Designing a minibinder against a DUF305 domain-containing protein

How does a small helical protein hold a surface that is part charged, part greasy and part loop? This site, on a DUF305 domain-containing protein from Pseudomonadota, poses that problem. A helix runs from arginine, glutamate and glutamine into alanine and leucine, and beside it lies a proline-rich tail with exposed backbone. A binder must cover the nonpolar parts while giving the polar groups partners to replace water.

Target sequence: MTKPWRPKTHLIGPGLLLLVAAVASGPAPAHEGHHHAAAKAAASVAESGFLAENEAAMTKMMDAMSVPPSGDLDRDFVAMMAPHHGGAIDMAVIYLHHGHNEQLKRLAQEIIVTQQQEIAAMQLALGEPPPPSSAAPTQPSPAAR

Starting binder: MLTIEERFDVLKEFIEEYEDDYDEDDDEAQSVLTMSRAYYKSKKLLKAVGGDAEKAGRYVLRNAKEHAKENPDIKVPEELKELFKDV

A model of the two together, with the target as the first chain:
Amino acid sequence: MTKPWRPKTHLIGPGLLLLVAAVASGPAPAHEGHHHAAAKAAASVAESGFLAENEAAMTKMMDAMSVPPSGDLDRDFVAMMAPHHGGAIDMAVIYLHHGHNEQLKRLAQEIIVTQQQEIAAMQLALGEPPPPSSAAPTQPSPAAR
Amino acid sequence: MLTIEERFDVLKEFIEEYEDDYDEDDDEAQSVLTMSRAYYKSKKLLKAVGGDAEKAGRYVLRNAKEHAKENPDIKVPEELKELFKDV
Repeated sequence: MTKPWRPKTHLIGPGLLLLVAAVASGPAPAHEGHHHAAAKAAASVAESGFLAENEAAMTKMMDAMSVPPSGDLDRDFVAMMAPHHGGAIDMAVIYLHHGHNEQLKRLAQEIIVTQQQEIAAMQLALGEPPPPSSAAPTQPSPAAR
Repeated sequence: MLTIEERFDVLKEFIEEYEDDYDEDDDEAQSVLTMSRAYYKSKKLLKAVGGDAEKAGRYVLRNAKEHAKENPDIKVPEELKELFKDV
């Protein structure tokens, strides 16, 4: 049963229409890298592009998380957790480019939106301005930064 | 036109009315609801942490505008695009 939604008259301009898709994915476990390589040798050529992009996203994330201690536990938490969220966002974007499952695509989009805002929340919690507003990545970075 | 706070009031009412009426088997409807909730919850989080409802709402709306404009992988609900127009 579908029922058209209508807004309360005076708070909304020209008609609102409802249209979205959202999916999510989880990060691959880092400690299984050796078994992952063996499974990759059995994977199809079509899947190997997805796996290579995920591996690049994980490398970028780990490099960004390698920060020297600042002497402030709260700042160190954010310095490590923000790029960890960046990796989750990157992997969700990669899934949207390769994936076929509509529920997982919906969850991946939700992960991107919410974790981008959580990065901003962590900065605000330190008393600092949030990062500049931005679109989430449209393609994964090919190299660690 | 609408203040930032009023735009999120509209979004909240939309979510509440849509939850009552949607078909749970409709993948498009589920996606609209999921994404609308994601932006609404993001505003609540940033307000709770930063303490400034106007700045929190504006930040979320700017990000949503950038998602709609620059990221084809994120399906921003058409209904929300009117809310993001001037940020």

All structures and binding outcomes here are computational predictions, and none has been measured. Every substitution is in the binder, and each mutant is compared with the baseline, the best design up to that point. The starting binder is the first baseline.

Q: Binder Ile74, in a loop, rests against the target's Ile112 and Val113. What does changing isoleucine 74 to tyrosine do?

A: The mutant is predicted to bind far more weakly, and no reliable bound arrangement emerges. A large ring with a polar tip probably fits poorly where a compact hydrocarbon sat. The baseline stays.

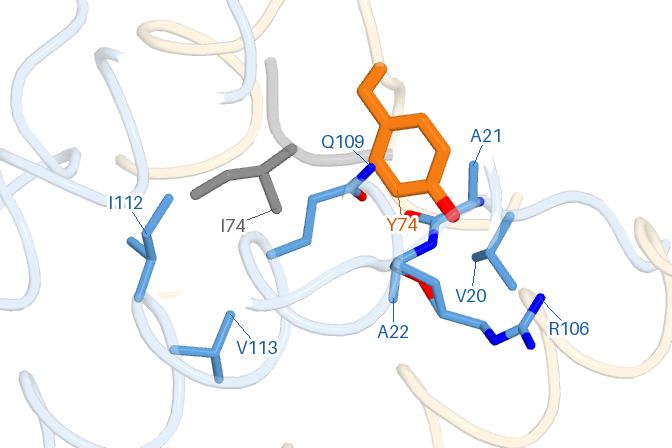
Isoleucine 74 to tyrosine near target Gln109, Ile112 and Val113, with the old side chain gray, the new one orange and target residues blue. Only one of the repeated predictions is pictured each time, with dashes for its possible hydrogen bonds; only those that persist from model to model count as bonds in the text.

Q: Binder Phe14 touches the target's Trp5 and Leu18, while binder Tyr59 contacts Ala120 and Pro130 and hydrogen-bonds to the Pro131 backbone. What follows from phenylalanine 14 to tyrosine with tyrosine 59 to leucine?

A: Predicted affinity decreases sharply, so neither is kept. The binder docks differently, with Tyr14 making no lasting contact and Leu59 touching only Ala120. Leucine's inability to hydrogen-bond through its side chain may matter, but either substitution could be responsible.

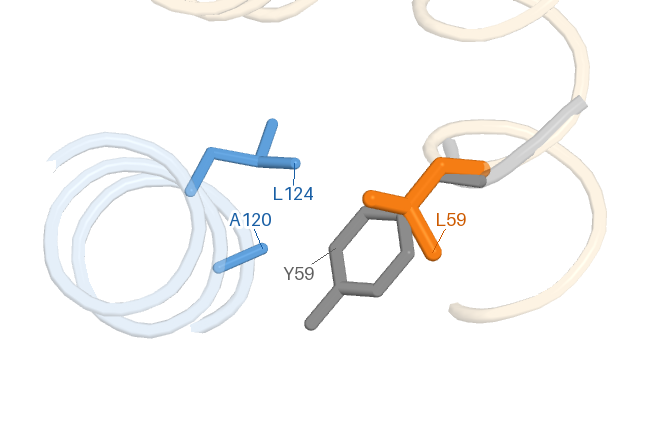
Tyrosine 59 to leucine, with target Ala120 and Leu124.

Q: Binder Glu66 lies against the target's Ser134 and Ala135, and binder Glu79 grazes Leu18 and Leu19. How does glutamate 66 to tyrosine with glutamate 79 to glutamine fare?

A: Predicted binding is about the same, and the baseline stands. The binder shifts, Tyr66 retains Ser134, and Gln79 has no persistent partner. Neither negative charge appears essential here.

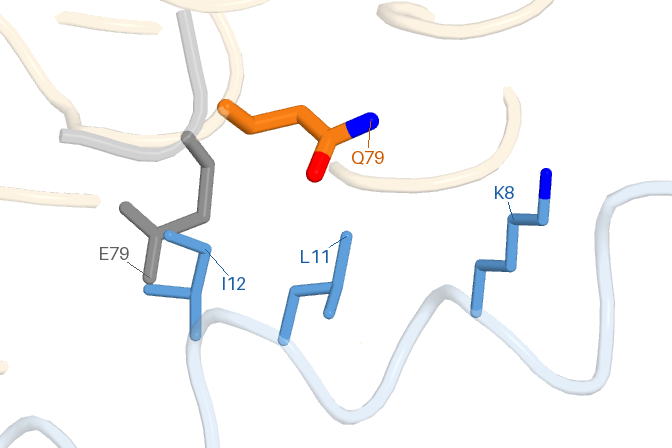
Glutamate 79 to glutamine, with target Lys8, Leu11 and Ile12.

Q: Binder Tyr59 spans the target's helix and tail, from Ala120 to Pro130 and Pro131. What about tyrosine 59 to threonine alone?

A: The result is a large predicted loss, without a dependable model of the complex, and tyrosine stays. Threonine has a hydroxyl too, but is probably too short to deliver it to Pro131, and it lacks a ring to lay against proline.

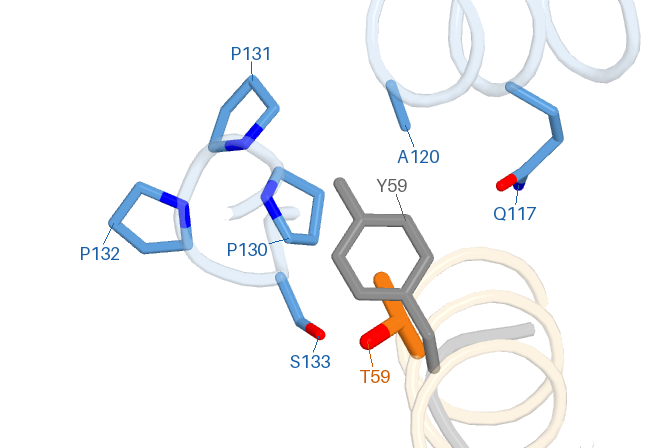
Tyrosine 59 to threonine, with target Ala120, Pro130 and Pro131.

Q: Binder Tyr18 only brushes the target's Trp5, and binder Leu80 has no regular partner. What comes of tyrosine 18 to glutamine with leucine 80 to valine?

A: Predicted affinity is essentially unchanged, and the pair is not adopted. Neither new residue holds the target. As the binder shifts, its Ser31 gains a hydrogen bond to target Gln109 and its His67 loses one to Gln116, among other exchanges that may cancel out.

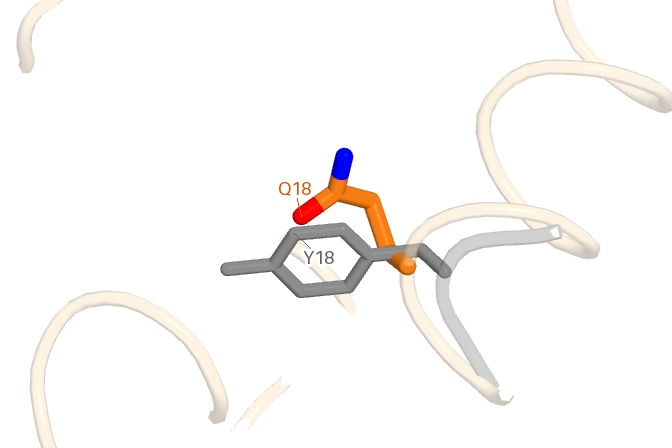
Tyrosine 18 to glutamine, with no target residue near enough to draw.

Q: Binder Val10, in the first helix, touches the target's Ile12. What is the effect of valine 10 to isoleucine?

A: It is computed to be unfavorable and is dropped. Ile10 loses that contact, and the repositioned binder gives up hydrogen bonds to target Gln116 and His97. The extra carbon may disturb how the binder's helices sit together.

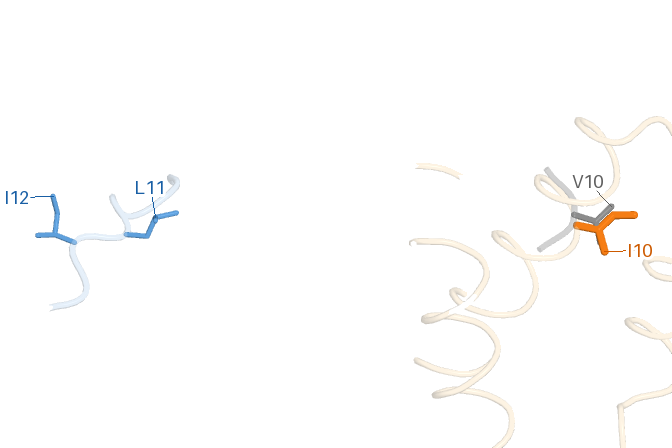
Valine 10 to isoleucine, with target Leu11 and Ile12.

Q: Binder Lys75, in a loop, hydrogen-bonds through its backbone to the target's Gln109. What happens with lysine 75 to glutamate?

A: This mutant is predicted to bind much worse and finds no convincing placement, so lysine remains. Glutamate has the same backbone, so the contact alone does not explain this. Reversing the charge may unsettle a loop that already carries binder Asp73.

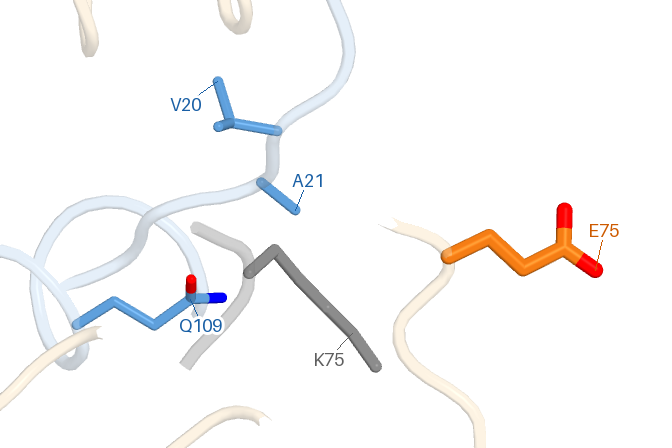
Lysine 75 to glutamate, with target Val20, Ala21 and Gln109.

Q: Binder Leu46 covers the target's Ala120, Ala121 and Leu124, next to where binder Tyr59 meets Ala120 and the prolines. How does leucine 46 to arginine with tyrosine 59 to leucine turn out?

A: The pair is computed to be strongly unfavorable, leaves the binding mode uncertain and is discarded. Arginine would put a charge on a nonpolar patch, and leucine cannot make tyrosine's bond to Pro131. Their shares cannot be separated.

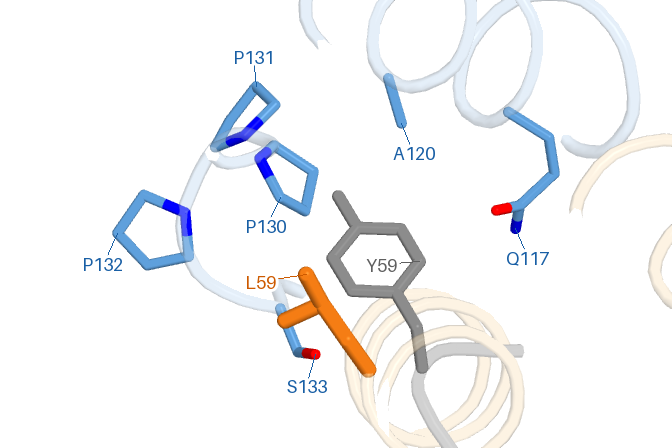
Tyrosine 59 to leucine, with target Gln117, Ala120, Pro130 and Pro131.

Q: Binder Glu17, in the first helix, leans on the target's Trp5. What does glutamate 17 to leucine bring?

A: It brings a steep predicted loss with no trustworthy docking, and glutamate stays. Leucine might seem a natural partner for tryptophan, so that contact offers little explanation. The charge may matter for the binder's own fold or for nearby target Arg6 and Lys8.

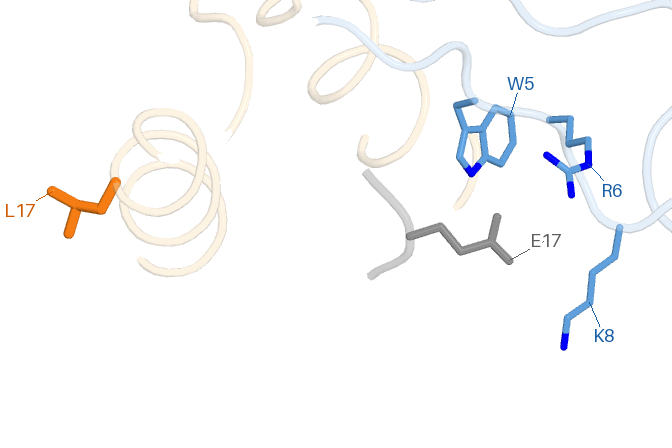
Glutamate 17 to leucine, with target Trp5, Arg6 and Lys8.

Q: Binder His67, in the third helix, hydrogen-bonds to the target's Gln116 and touches Ala135. What results from histidine 67 to asparagine?

A: The mutant is predicted to bind more tightly and becomes the baseline. The binder moves, Asn67 hydrogen-bonds to the backbone of target Ala136, and binder Ile74 gains contact with Gln109. A small amide, able to donate and accept hydrogen bonds, likely suits the tail's exposed backbone.

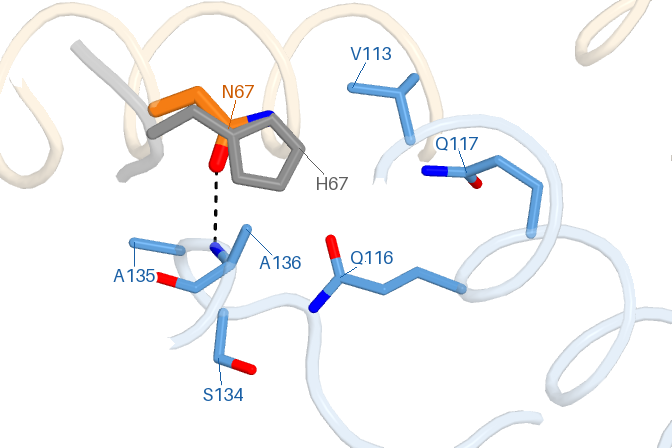
Histidine 67 to asparagine, with target Gln116, Ala135 and Ala136.

Q: Binder Asn63 hydrogen-bonds to the target's Gln117, Ser133 and Ser134. What does asparagine 63 to serine do?

A: Predicted affinity decreases, and the baseline holds. Ser63 keeps only Gln117, while binder Asn71 lets go of target Pro137 and Thr138. The shorter side chain seems to secure the tail less well in this setting.

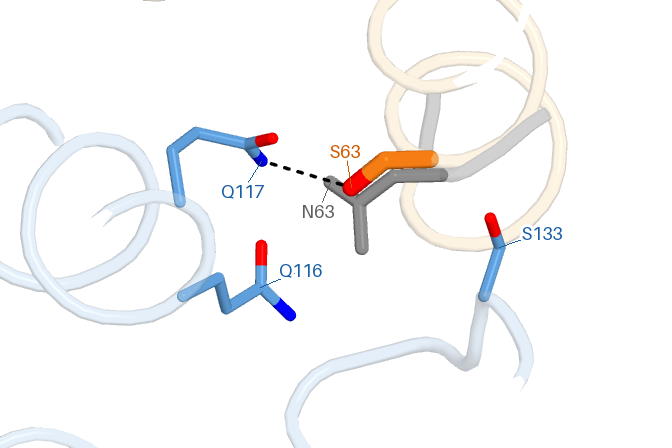
Asparagine 63 to serine, with target Gln116, Gln117 and Ser133.

Q: Binder Gln30 hydrogen-bonds to the target's Arg106, and binder Tyr59 now touches Ser133 as well as Ala120, Pro130 and Pro131. What about glutamine 30 to tyrosine with tyrosine 59 to phenylalanine?

A: The mutant is predicted to bind far worse, cannot be placed with confidence and is set aside. Phenylalanine keeps the ring but lacks the hydroxyl for Pro131. The bond to Arg106 is also at risk, so neither substitution can take the blame alone.

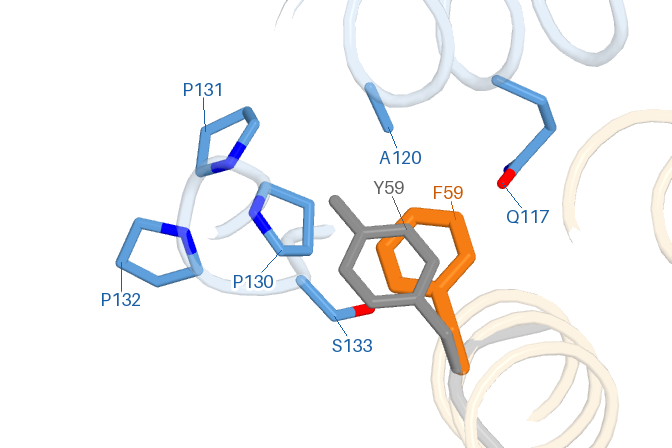
Tyrosine 59 to phenylalanine, with target Ala120, Pro130, Pro131 and Ser133.

Q: Binder Glu79, in the fourth helix, has no consistent contact on this baseline. How does glutamate 79 to tyrosine fare?

A: It is a predicted loss and is not kept. Tyr79 reaches the target's Trp5 and Pro7, but the binder shifts and its Asn71 releases Pro137 and Thr138. The new contacts apparently fail to repay what is lost along the tail.

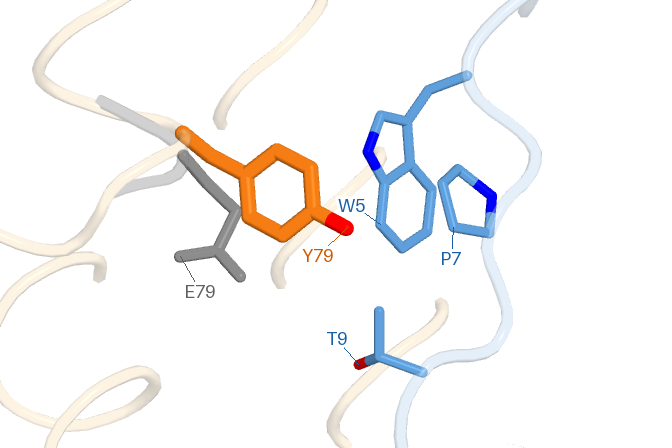
Glutamate 79 to tyrosine, with target Trp5, Pro7 and Thr9.

Q: Binder Tyr39, in the second helix, sits against the target's Val113. What follows from tyrosine 39 to phenylalanine?

A: Predicted affinity decreases greatly, so tyrosine is retained. Phe39 still touches Val113, yet binder Asn71 loses its hydrogen bonds to the Ala136 and Pro137 backbone, and binder Ile74 leaves Ile112. The hydroxyl may help position the binder's loop, though the contacts do not show how.

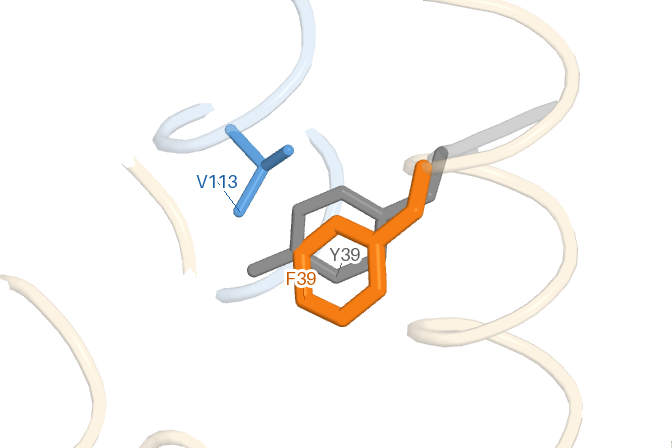
Tyrosine 39 to phenylalanine, with target Val113.

Q: Binder Phe14 has no lasting target contact at this stage, while binder Tyr59 still links Ala120 to the tail. What comes of phenylalanine 14 to tryptophan with tyrosine 59 to valine?

A: The pair is predicted to bind more weakly, leaving the baseline in place. Trp14 finds no stable partner, Val59 only skims Gln117 and Ala120, and the shifted binder loses contacts with Ser134 and Ala135. This fits a role for tyrosine in holding the tail, although Trp14 may contribute.

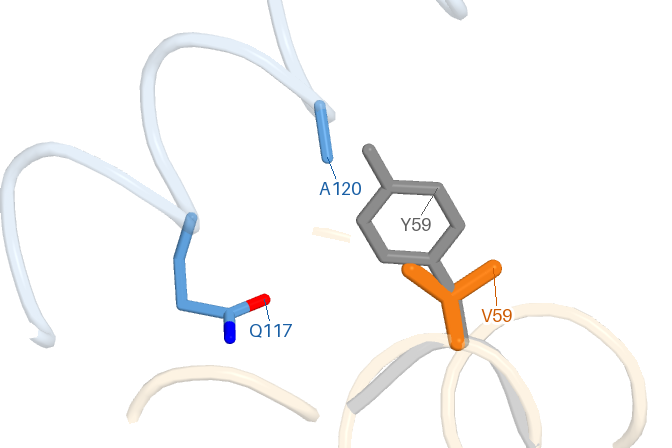
Tyrosine 59 to valine, with target Gln117 and Ala120.

Q: Binder Lys43, in the second helix, makes no sustained contact, and binder Asn63 bonds to the target's Gln117, Ser133 and Ser134. What is the effect of lysine 43 to tyrosine with asparagine 63 to serine?

A: Together they are computed to be favorable, and both enter the baseline. Ser63 bonds to Gln117, binder Tyr59 gains contact with that same residue, and Tyr43 stays off the target. Since Ser63 alone was a predicted loss on the same baseline, Tyr43 appears to make the difference, perhaps through packing within the binder.

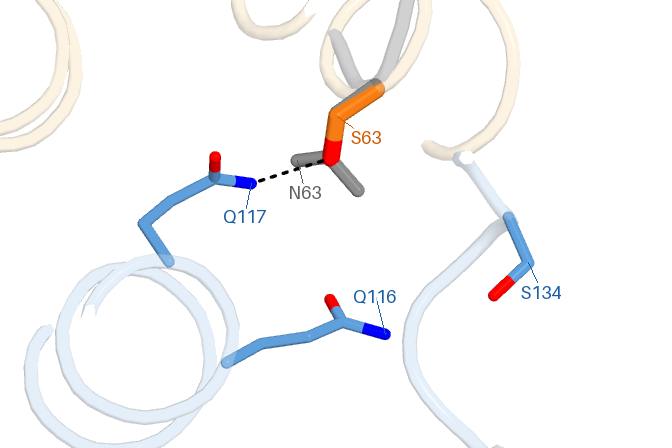
Asparagine 63 to serine, with target Gln116, Gln117 and Ser134.

Q: Binder Glu24, in a loop, has no regular partner, and binder Ser31 touches the target's Arg106. What happens with glutamate 24 to aspartate and serine 31 to leucine?

A: The mutant is predicted to bind worse and is not carried forward. Asp24 remains unengaged, Leu31 meets Gln109, and the binder shifts, detaching its Asn71 from Ala136, Pro137 and Thr138. Leucine may be too bulky for this polar spot, but it is not tested alone.

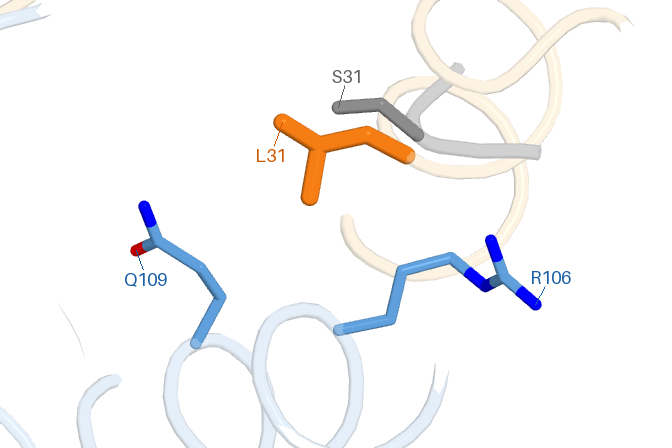
Serine 31 to leucine, with target Arg106 and Gln109.

Q: Binder Met35, in the second helix, lies against the target's Gln109 and Val113. What does methionine 35 to leucine do?

A: This is a predicted gain, and it joins the baseline. Leu35 touches Thr138 in the tail. Binder Ser31 gains a hydrogen bond to Gln109, Ala38 meets Val113 and Lys41 forms a salt bridge with Glu110, although Asn71 loses its bond to Pro137. The shorter, branched side chain may let the two helices settle together.

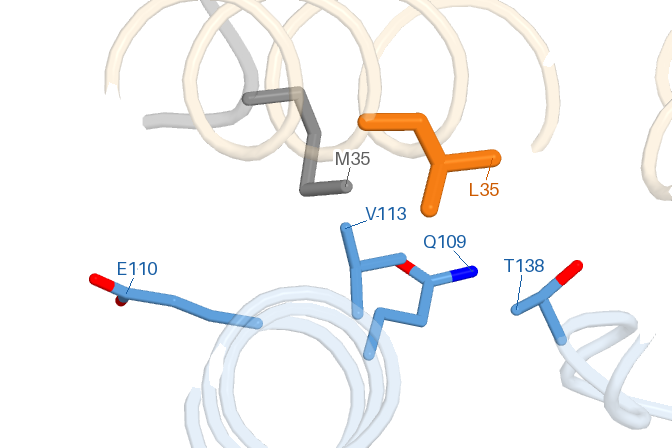
Methionine 35 to leucine, with target Gln109, Glu110, Val113 and Thr138.

The best design overall carries methionine 35 to leucine, lysine 43 to tyrosine, asparagine 63 to serine and histidine 67 to asparagine. It is predicted to bind far better than the start, with a confidently modelled interface.

Final binder: MLTIEERFDVLKEFIEEYEDDYDEDDDEAQSVLTLSRAYYKSYKLLKAVGGDAEKAGRYVLRSAKENAKENPDIKVPEELKELFKDV

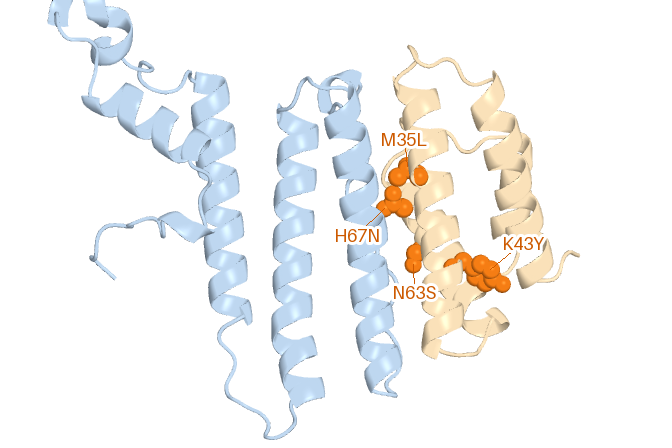
The whole final complex, with the target pale blue, the binder pale orange and side chains that differ from the start as orange spheres.

Along the target's helix, the predictions favor a binder whose chemistry changes with the surface. At the polar end, binder Asp27 and Gln30 pair with Arg106, Ser31 with Gln109, and Lys41 with Glu110. In the middle, binder Ala38 and Tyr39 cover Val113, and Ser63, favored only alongside Tyr43, bonds to Gln117. At the nonpolar end, binder Leu45, Leu46 and Val49 cover the patch formed by Ala120, Ala121, Leu124 and Ala125.

Along the tail, the predictions favor side chains that can hydrogen-bond to backbone: binder Tyr59 to Pro131, Glu66 to Ser134, and the small amides of Asn67 and Asn71 to the stretch from Ala136 to Gln139. Compact hydrocarbons complete the fit, with binder Leu35 on Thr138 and Ile74 on Gln139.

The predictions disfavor replacing binder Tyr59, removing the hydroxyl of Tyr39, putting tyrosine at 74, reversing the charge of Lys75 and exchanging Glu17 for leucine. They also give no support to pursuing contacts near the target's N-terminus at the expense of the tail.